# Side-chain choices in a minibinder for a plant reductase

The target is 3-oxoacyl-[acyl-carrier-protein] reductase from land plants.

Target sequence: MKNSNTMTIAADGALSDLSQKVVLVTGSSSGLGRDFCIALARQGCQVIAAARRTNRLQVLLEELTSLQPHRPHLLLPLDVTAPEPDIDAAVEKSWQALGRIDVLVNNAGVRGEVKMSLDLDSGEWSKVMTTNLQGVWLMSKAVGRRMRAAKISGSIINISSTSSLERGLLVGNAAYASSKAALNQLTKVMALELGKFKIRVNAVASGIFKSEITDELFQKPWVHKVAEKLVPMQRWGLANPDMTSLIVLLASDSSAYVSGTIFIVDGGYSIAGMLLQSSL

Starting binder: MSDKKEKIDKLEKQAKKTIKEHDLDEIEAYEFLLHLLKDFMDGNVDYENAVELLEDKLDSIIEKKKK

The two are predicted to dock like this:
Amino acid sequence: MKNSNTMTIAADGALSDLSQKVVLVTGSSSGLGRDFCIALARQGCQVIAAARRTNRLQVLLEELTSLQPHRPHLLLPLDVTAPEPDIDAAVEKSWQALGRIDVLVNNAGVRGEVKMSLDLDSGEWSKVMTTNLQGVWLMSKAVGRRMRAAKISGSIINISSTSSLERGLLVGNAAYASSKAALNQLTKVMALELGKFKIRVNAVASGIFKSEITDELFQKPWVHKVAEKLVPMQRWGLANPDMTSLIVLLASDSSAYVSGTIFIVDGGYSIAGMLLQSSL
Amino acid sequence: MSDKKEKIDKLEKQAKKTIKEHDLDEIEAYEFLLHLLKDFMDGNVDYENAVELLEDKLDSIIEKKKK
Repeated sequence: MKNSNTMTIAADGALSDLSQKVVLVTGSSSGLGRDFCIALARQGCQVIAAARRTNRLQVLLEELTSLQPHRPHLLLPLDVTAPEPDIDAAVEKSWQALGRIDVLVNNAGVRGEVKMSLDLDSGEWSKVMTTNLQGVWLMSKAVGRRMRAAKISGSIINISSTSSLERGLLVGNAAYASSKAALNQLTKVMALELGKFKIRVNAVASGIFKSEITDELFQKPWVHKVAEKLVPMQRWGLANPDMTSLIVLLASDSSAYVSGTIFIVDGGYSIAGMLLQSSL
Repeated sequence: MSDKKEKIDKLEKQAKKTIKEHDLDEIEAYEFLLHLLKDFMDGNVDYENAVELLEDKLDSIIEKKKK
């Protein structure tokens, strides 16, 4: 049988079918990770929702099931700062349950304490680096080794930050910014190494996005004024569709030639220099 | 939750008052305030430190305007 890679019609805007893909999302119980899980499930993916807290995962699983009632999704209690054997065992358990993992979304992360670099506690630094960098590496290692062994054309998507970029730097975020900049380099190196196994590795450097916790804050007129003056698109981002559309694309085989890329999703906010705005 | 909301309102009020009193660049102050409030709401800075950070930033903007 000729395969159905008549995805030449996808060049007219349609994405390849994701309905056979299994996607593991870390940090999935709230925020962006929750929205990623929902968006991928709506595309027909089976979702492994991974996070530390199981009560929020159960609520998410019920929502995923209501969207896809004939699709088994999986909860995975997982702390990405756990020792490597525990991370590897969690990935193995997921692999055995669903038979494969086609896409890994490394979304788990922490902002860390806001502190001047000379006053930052080394334990805080270690917490941020272990979560945002080492955890991503260990998850990618565990999933990537299984993709390689199974000869799956996989996709690893790392959620970075505009704080990883020269123009996104903020006073007080040394550990966070360092971890996300290092994540961008890890992304590129793994993309180089894993391309021969048809495993793609990309990062998404996200800007400022509304969340459930900050929703009321983002309704204030002065917050809108900041976006109007400083963000070229003149608004703050929405997880859906501004981030989720890209995550779906990168999970899809329609992006099979996209690897080693750091995508900036911030409405132009992180562009260095001045927006052409006057004090008027 | 209502305690945190009250503290957010106090920080916002402080910034608005200082901006008006010193005719400051409100966009620079508000951009900082947005980042500060997000960090406060996420638990990455406590209220006492948030007050100090806000005062320091507003003082910096005031000094910049004098020059």

All structures and binding effects described here are predicted by computation, and none has been measured in a laboratory.

## Helix 2 and its neighbours

The first variant is E31W/L33H/L37Y, all in binder helix 2. Glu31 lies against the target's Val226 and Leu230 and hydrogen-bonds to its Tyr269. Leu33 and Leu37 touch target Trp222, and Leu37 also reaches Leu217. Predicted recognition of the target is far poorer than in the starting design, which remains the incumbent, or best so far. No reliable binding arrangement emerges, perhaps because the new rings crowd a close-fitting surface.

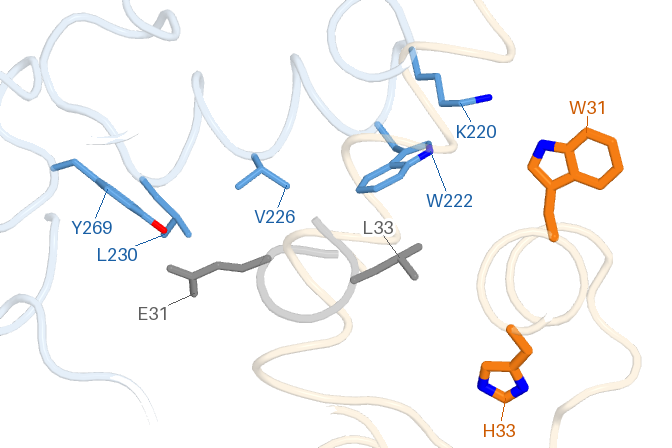
E31W and L33H overlaid on the incumbent's pose near Trp222, Val226, Leu230 and Tyr269, with old side chains gray, new ones orange and target residues blue. Throughout, dashed lines are the polar contacts of just the one model drawn; the description keeps to bonds found in a majority of the models.

In E12D/L33M/M41K, Leu33 changes along with Glu12 of helix 1, which forms a salt bridge with target Lys220 and a hydrogen bond to Trp222, and Met41, which rests on target Ile213, Thr214 and Leu217. The interface is expected to become much weaker. Asp12 keeps both polar links and Met33 still meets Trp222. Lys41 pairs with Glu216 but leaves Ile213 and Leu217, while binder Lys5 loses its own bridge to Glu216. Trading nonpolar contact for a charge pair may be costly.

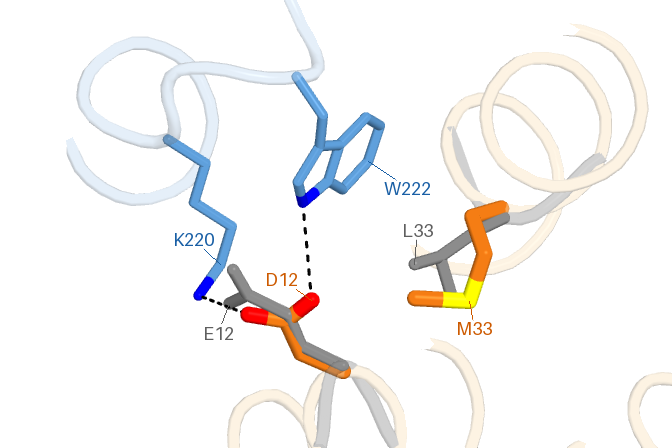
E12D and L33M beside target Lys220 and Trp222.

E12K/L37Y/N44M revisits Glu12 and Leu37 and adds loop residue Asn44, which touches target Arg111 and Gly112 and shares a backbone hydrogen bond with Val114. Predicted binding deteriorates sharply, with no dependable placement of the binder. Lys12 could repel target Lys220, though the other substitutions may contribute.

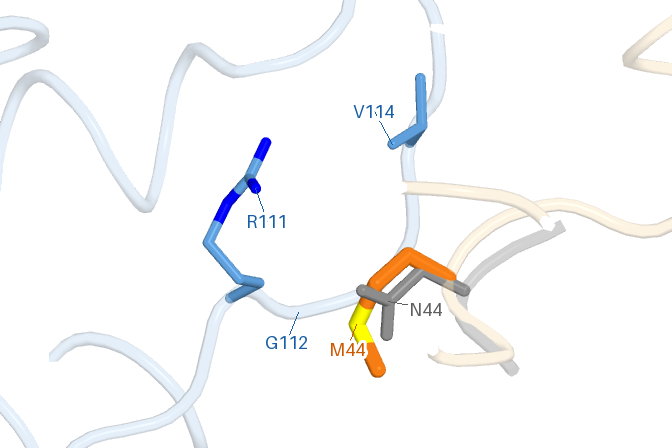
N44M near target Arg111, Gly112 and Val114.

E31S/H35N/M41L alters Glu31, Met41 and His35, which contacts target Leu170 and Ile208 and also hydrogen-bonds to Tyr269. Modelled recognition falls far below the incumbent's. The binder shifts: Leu41 retains methionine's partners, but Ser31 and Asn35 merely graze the target. Losing both bonds to Tyr269 together is a plausible cause.

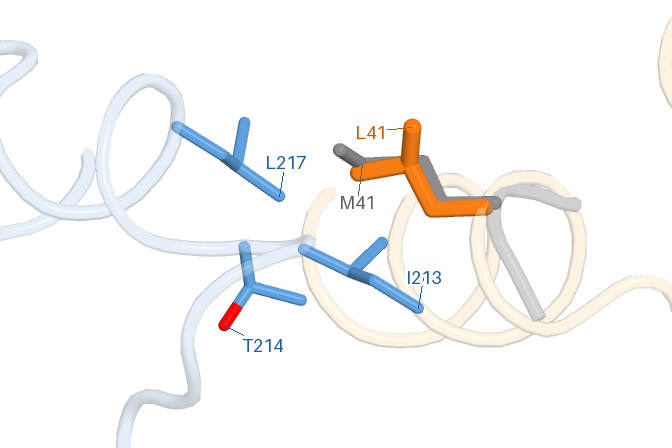
M41L against target Ile213, Thr214 and Leu217.

E12P/E31W/N44T replaces the binder's partners for target Lys220, Tyr269 and Arg111, respectively. The computed interface becomes much weaker, and the binder's position is uncertain. Proline lacks a backbone NH and may distort helix 1, while tryptophan cannot reproduce glutamate's carboxylate.

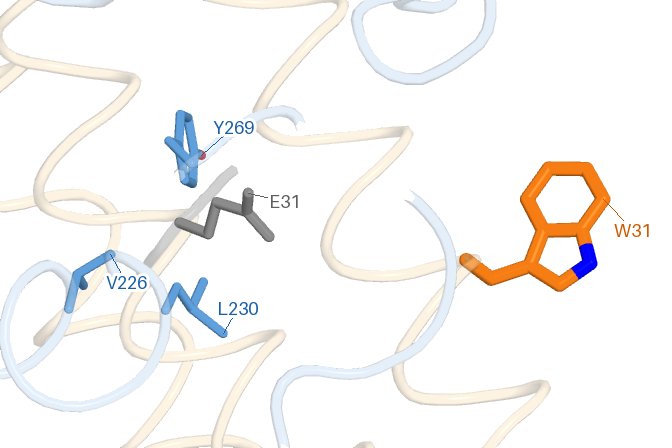
E31W overlaid on the incumbent's pose near target Val226, Leu230 and Tyr269.

## Helix 1 and the target surface from Ile213 to Leu230

K5S/K16Q/M41F changes Lys5, the salt-bridge partner of target Glu216, Lys16, which brushes Trp222, and Met41 beside Ile213. Binding is predicted to deteriorate greatly, and no credible complex results. Serine cannot form the salt bridge, and a rigid phenyl ring may not fit where flexible methionine does.

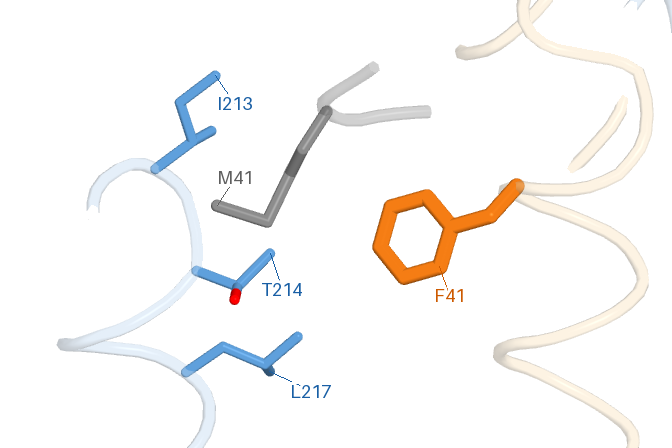
M41F overlaid on the incumbent's pose near target Ile213, Thr214 and Leu217.

K16E/I27T/M41I again changes Lys16 and Met41, now with Ile27, which lies along target Lys225, Lys229 and Leu230. Expected recognition is far poorer, without a settled binding mode. Threonine offers less nonpolar surface to the lysines' hydrocarbon stems, and isoleucine branches near the backbone, so it may not reproduce methionine's reach.

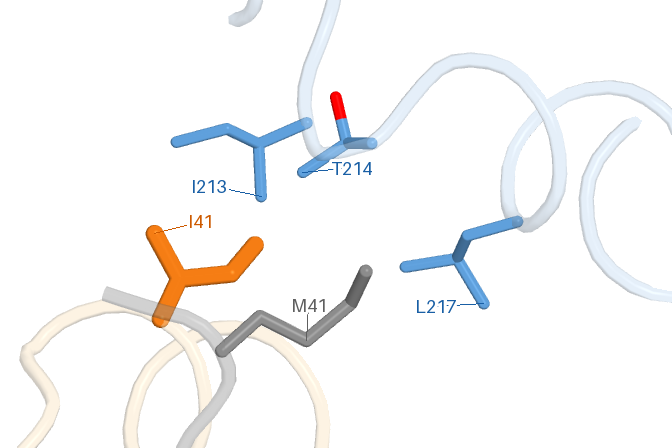
M41I overlaid on the incumbent's pose near target Ile213, Thr214 and Leu217.

Y30K/E31I/L33I substitutes Tyr30 and Leu33, both against target Trp222, and the Tyr269 partner Glu31. The modelled interface weakens greatly. Lys30 and Ile33 still touch Trp222, and Ile31 keeps Val226 and Leu230, but the hydrogen bond is gone. Binder Glu26 and Ile27 also lose target Lys225, possibly because Lys30 brings a like charge nearby.

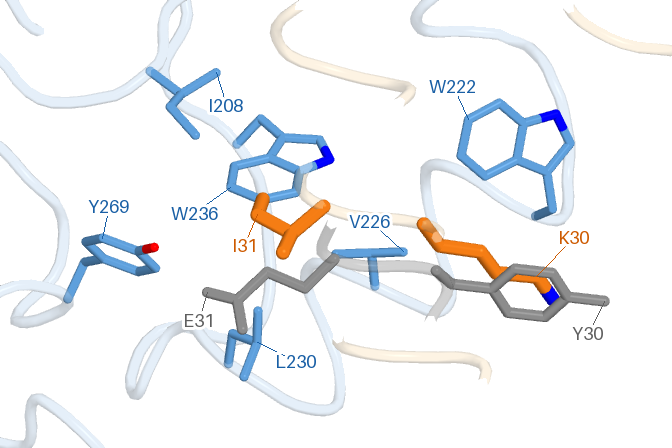
E31I and Y30K near target Trp222, Val226, Leu230 and Tyr269.

Y30M/E31F/M41V removes the tyrosine at target Trp222, the glutamate at Tyr269 and the methionine at Ile213. Predicted binding deteriorates severely, and the binder cannot be placed with confidence. Phenylalanine cannot make glutamate's hydrogen bond, and valine may be too short to replace methionine.

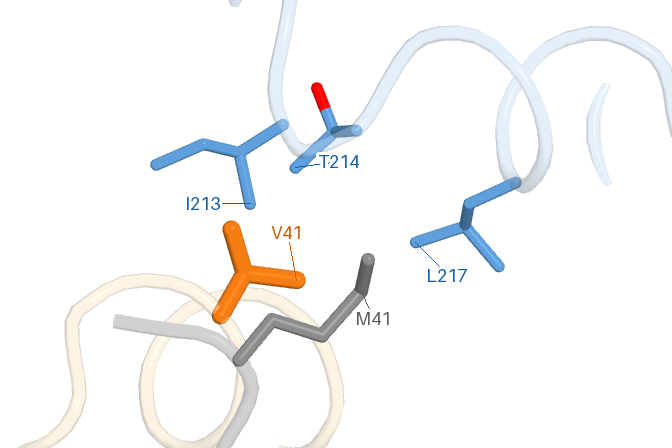
M41V overlaid on the incumbent's pose near target Ile213, Thr214 and Leu217.

E26L/Y30G/N44Y replaces Glu26, which is salt-bridged to target Lys225, Tyr30 at Trp222, and Asn44 beside Arg111. Computed recognition is far poorer than the incumbent's, with no trustworthy arrangement. Leucine forfeits the charge pair, while glycine removes a side chain and may loosen the helix.

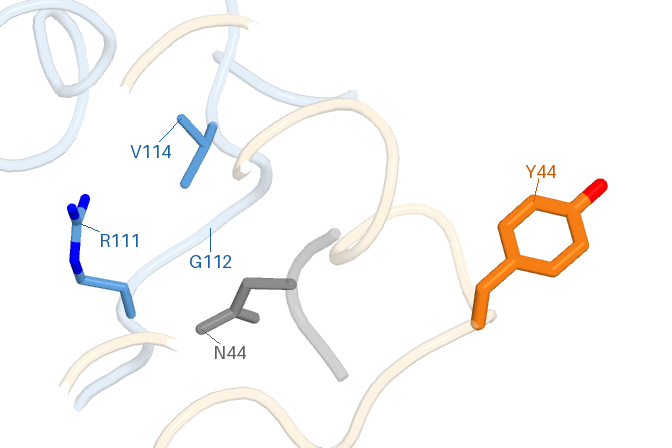
N44Y overlaid on the incumbent's pose near target Arg111, Gly112 and Val114.

K5H/E31Y/L37D changes the partners of target Glu216 and Tyr269, plus Leu37 between Leu217 and Trp222. The interface is expected to become much weaker. Yet His5 hydrogen-bonds to Glu216, and Tyr31 keeps the bond to Tyr269 while reaching Trp236. Asp37, however, loses Trp222, and binder Met41 leaves Thr214 and Leu217. A carboxylate on this nonpolar patch probably costs more than the added contacts repay.

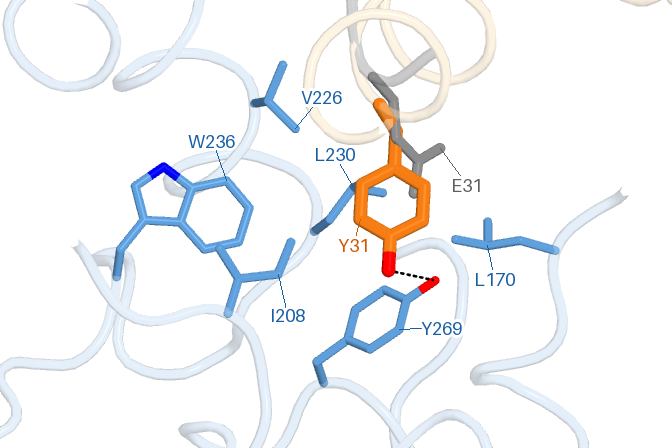
E31Y among target Val226, Leu230, Trp236 and Tyr269.

D9E/E12A/E31V alters Asp9, which only skims target Lys220, Glu12, which pairs with that lysine, and Glu31 at Tyr269. Modelled binding deteriorates steeply, leaving the binder's placement unresolved. Alanine and valine can make none of the glutamates' polar links, a likely reason.

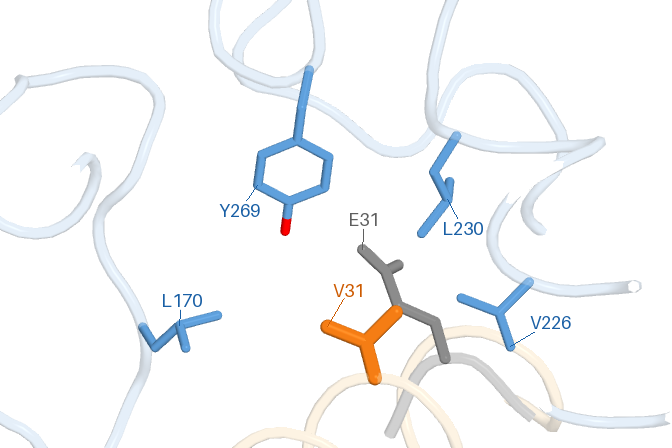
E31V near target Leu170, Val226, Leu230 and Tyr269.

## The binder's loop and helix 3

F32Y/V45I/L53F changes Phe32 in helix 2, Val45 in the loop and Leu53 in helix 3, none of which contacts the target consistently. Predicted recognition improves, and this variant becomes the incumbent. Tyr32 still has no lasting contact, but Ile45 reaches target Val114, and Phe53 settles against Val114, Lys115, Met116 and Val171. The larger nonpolar side chains appear to extend the interface onto these target loops, although their separate contributions are unknown.

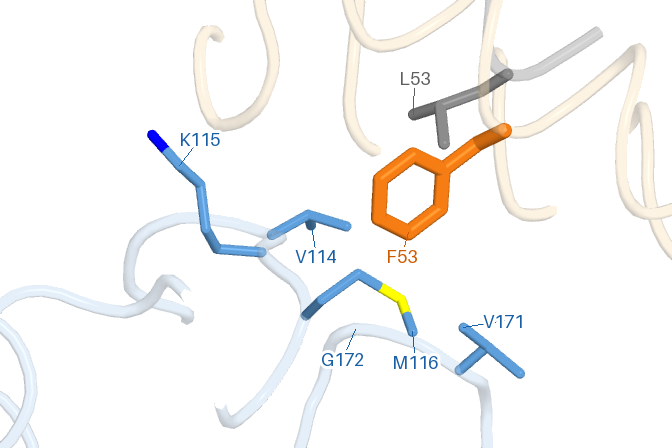
L53F beside target Val114, Lys115, Met116 and Val171.

E26M/D39E/F53H, built on the new incumbent, replaces that phenylalanine, Glu26 at target Lys225, and Asp39, which pairs with Arg111 and touches Val114. The computed interface becomes much weaker. Glu39 preserves aspartate's contacts, but Met26 and His53 make no sustained ones, and binder Ile27 loses Lys225. Histidine may be too small and polar for the Val114 patch, and the missing salt bridge may add to the loss.

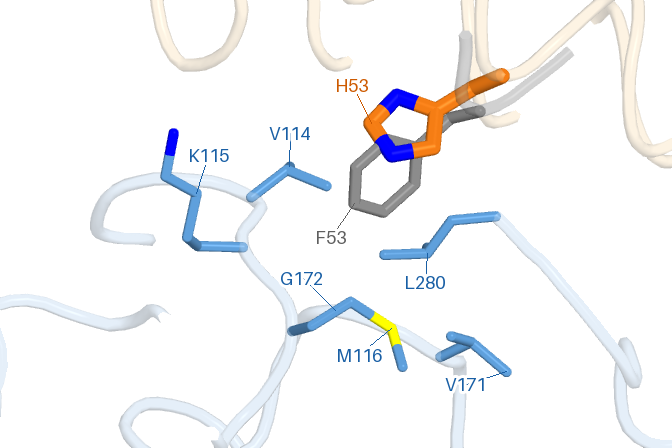
F53H near target Val114, Lys115, Met116 and Val171.

## Along the contact face of helix 2

K4I/Y30L/K38M changes Lys4, which has no regular target partner, Tyr30 at target Trp222, and Lys38, which lies against Ile208 and Phe218. Binding is predicted to improve, so these substitutions join F32Y/V45I/L53F in the incumbent. Ile4 makes no stable contact, Leu30 and Met38 keep their predecessors' partners, and binder Lys16 now rests on Trp222. Methionine plausibly supplies lysine's reach without bringing a charge to a nonpolar site, though its effect is not isolated.

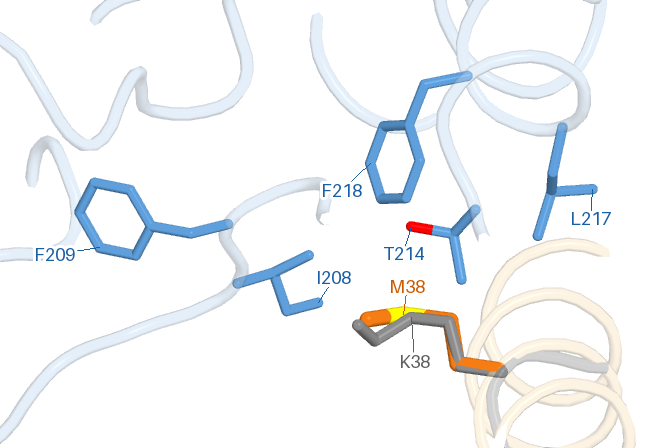
K38M near target Ile208, Leu217 and Phe218.

D9E/Q14I/H35N replaces Asp9, marginally in touch with target Lys220, Gln14, which lacks steady contacts, and His35 at Leu170, Ile208 and Tyr269. Expected recognition is about equal to the incumbent's, and the incumbent stays. Glu9 and Ile14 do not engage the target, and Asn35 keeps only Leu170. The histidine's hydrogen bond thus seems dispensable here, where Glu31 is retained, suggesting that H35N alone does not explain the earlier E31S/H35N/M41L result.

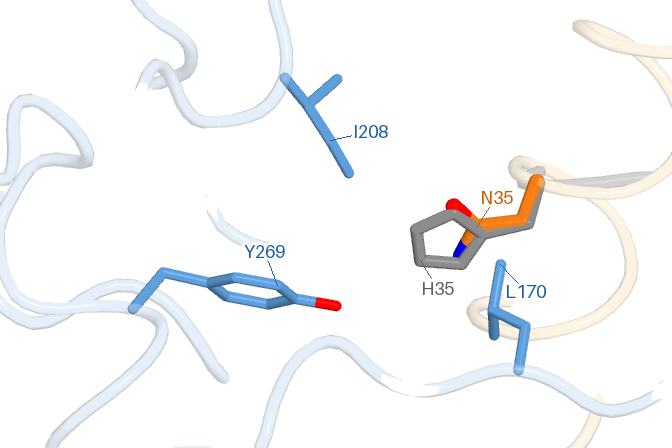
H35N near target Leu170, Ile208 and Tyr269.

I27V/N49I/F53L changes Ile27 along target Lys225, Lys229 and Leu230, Asn49 of helix 3, which lightly touches Lys115, and Phe53 on the Val114 patch. The interface is predicted to become weaker. Val27 loses Lys225, Ile49 has no persistent contact, and Leu53 only grazes Val114. Shorter side chains seem to leave both patches less covered, consistent with a role for the phenyl ring at 53.

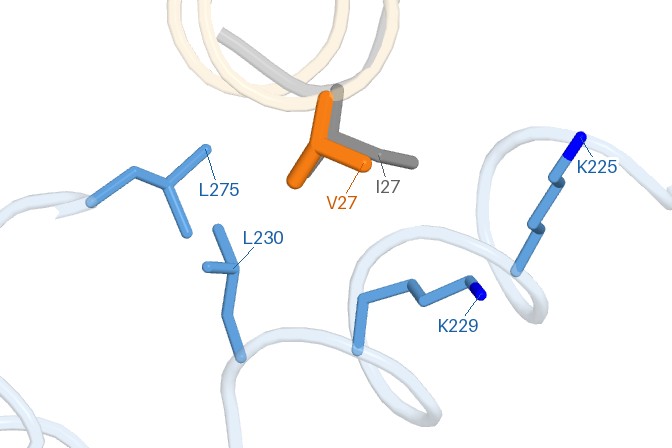
I27V beside target Lys225, Lys229 and Leu230.

## The whole interface

The best design overall carries K4I/Y30L/F32Y/K38M/V45I/L53F. It is predicted to bind better than the starting design, through a confidently modelled interface.

Final binder: MSDIKEKIDKLEKQAKKTIKEHDLDEIEALEYLLHLLMDFMDGNIDYENAVEFLEDKLDSIIEKKKK

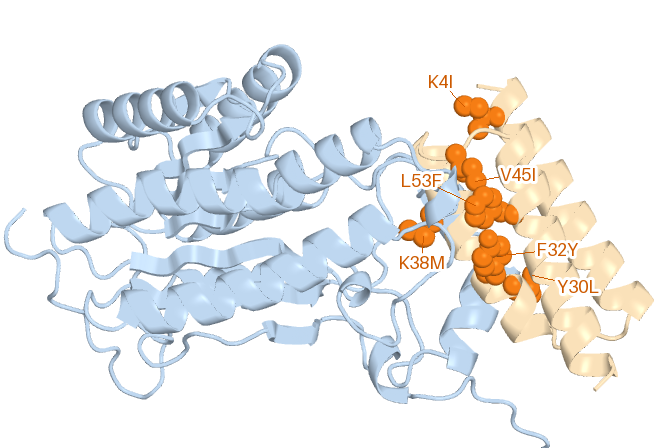
The final complex, with the target pale blue, the binder pale orange and the side chains that differ from the start as orange spheres.

Because every variant combines substitutions, preferences at single positions are inferences. The predictions favor a largely nonpolar face on binder helix 2: Ile27 along target Lys229 and Leu230, leucines at 30, 33 and 37 around Trp222, Met38 on Ile208 and Phe218, and Met41 on Ile213 and Leu217. Binder Leu34, never varied, sits centrally against target Leu217, Phe218, Trp222, Val223 and Trp236. Ile45 and Phe53 extend this face to the target's Val114 loop.

They also favor keeping the polar pairs, binder residue first: Lys5 with Glu216, Glu12 with Lys220, Glu26 with Lys225, Glu31 with Tyr269, Asp39 with Arg111, and Asn44 with the backbone of Val114. His35 appears more tolerant of change.

The choices to avoid, on these predictions, are charged residues at 30, 37 or 41, rings at 31, 37 or 41, glycine or proline within the contacting helices, and smaller side chains at 27 or 53. Every variant that replaces Glu31 or Met41 fares much worse, so both are best retained while nonpolar contact is added at the edge of the site.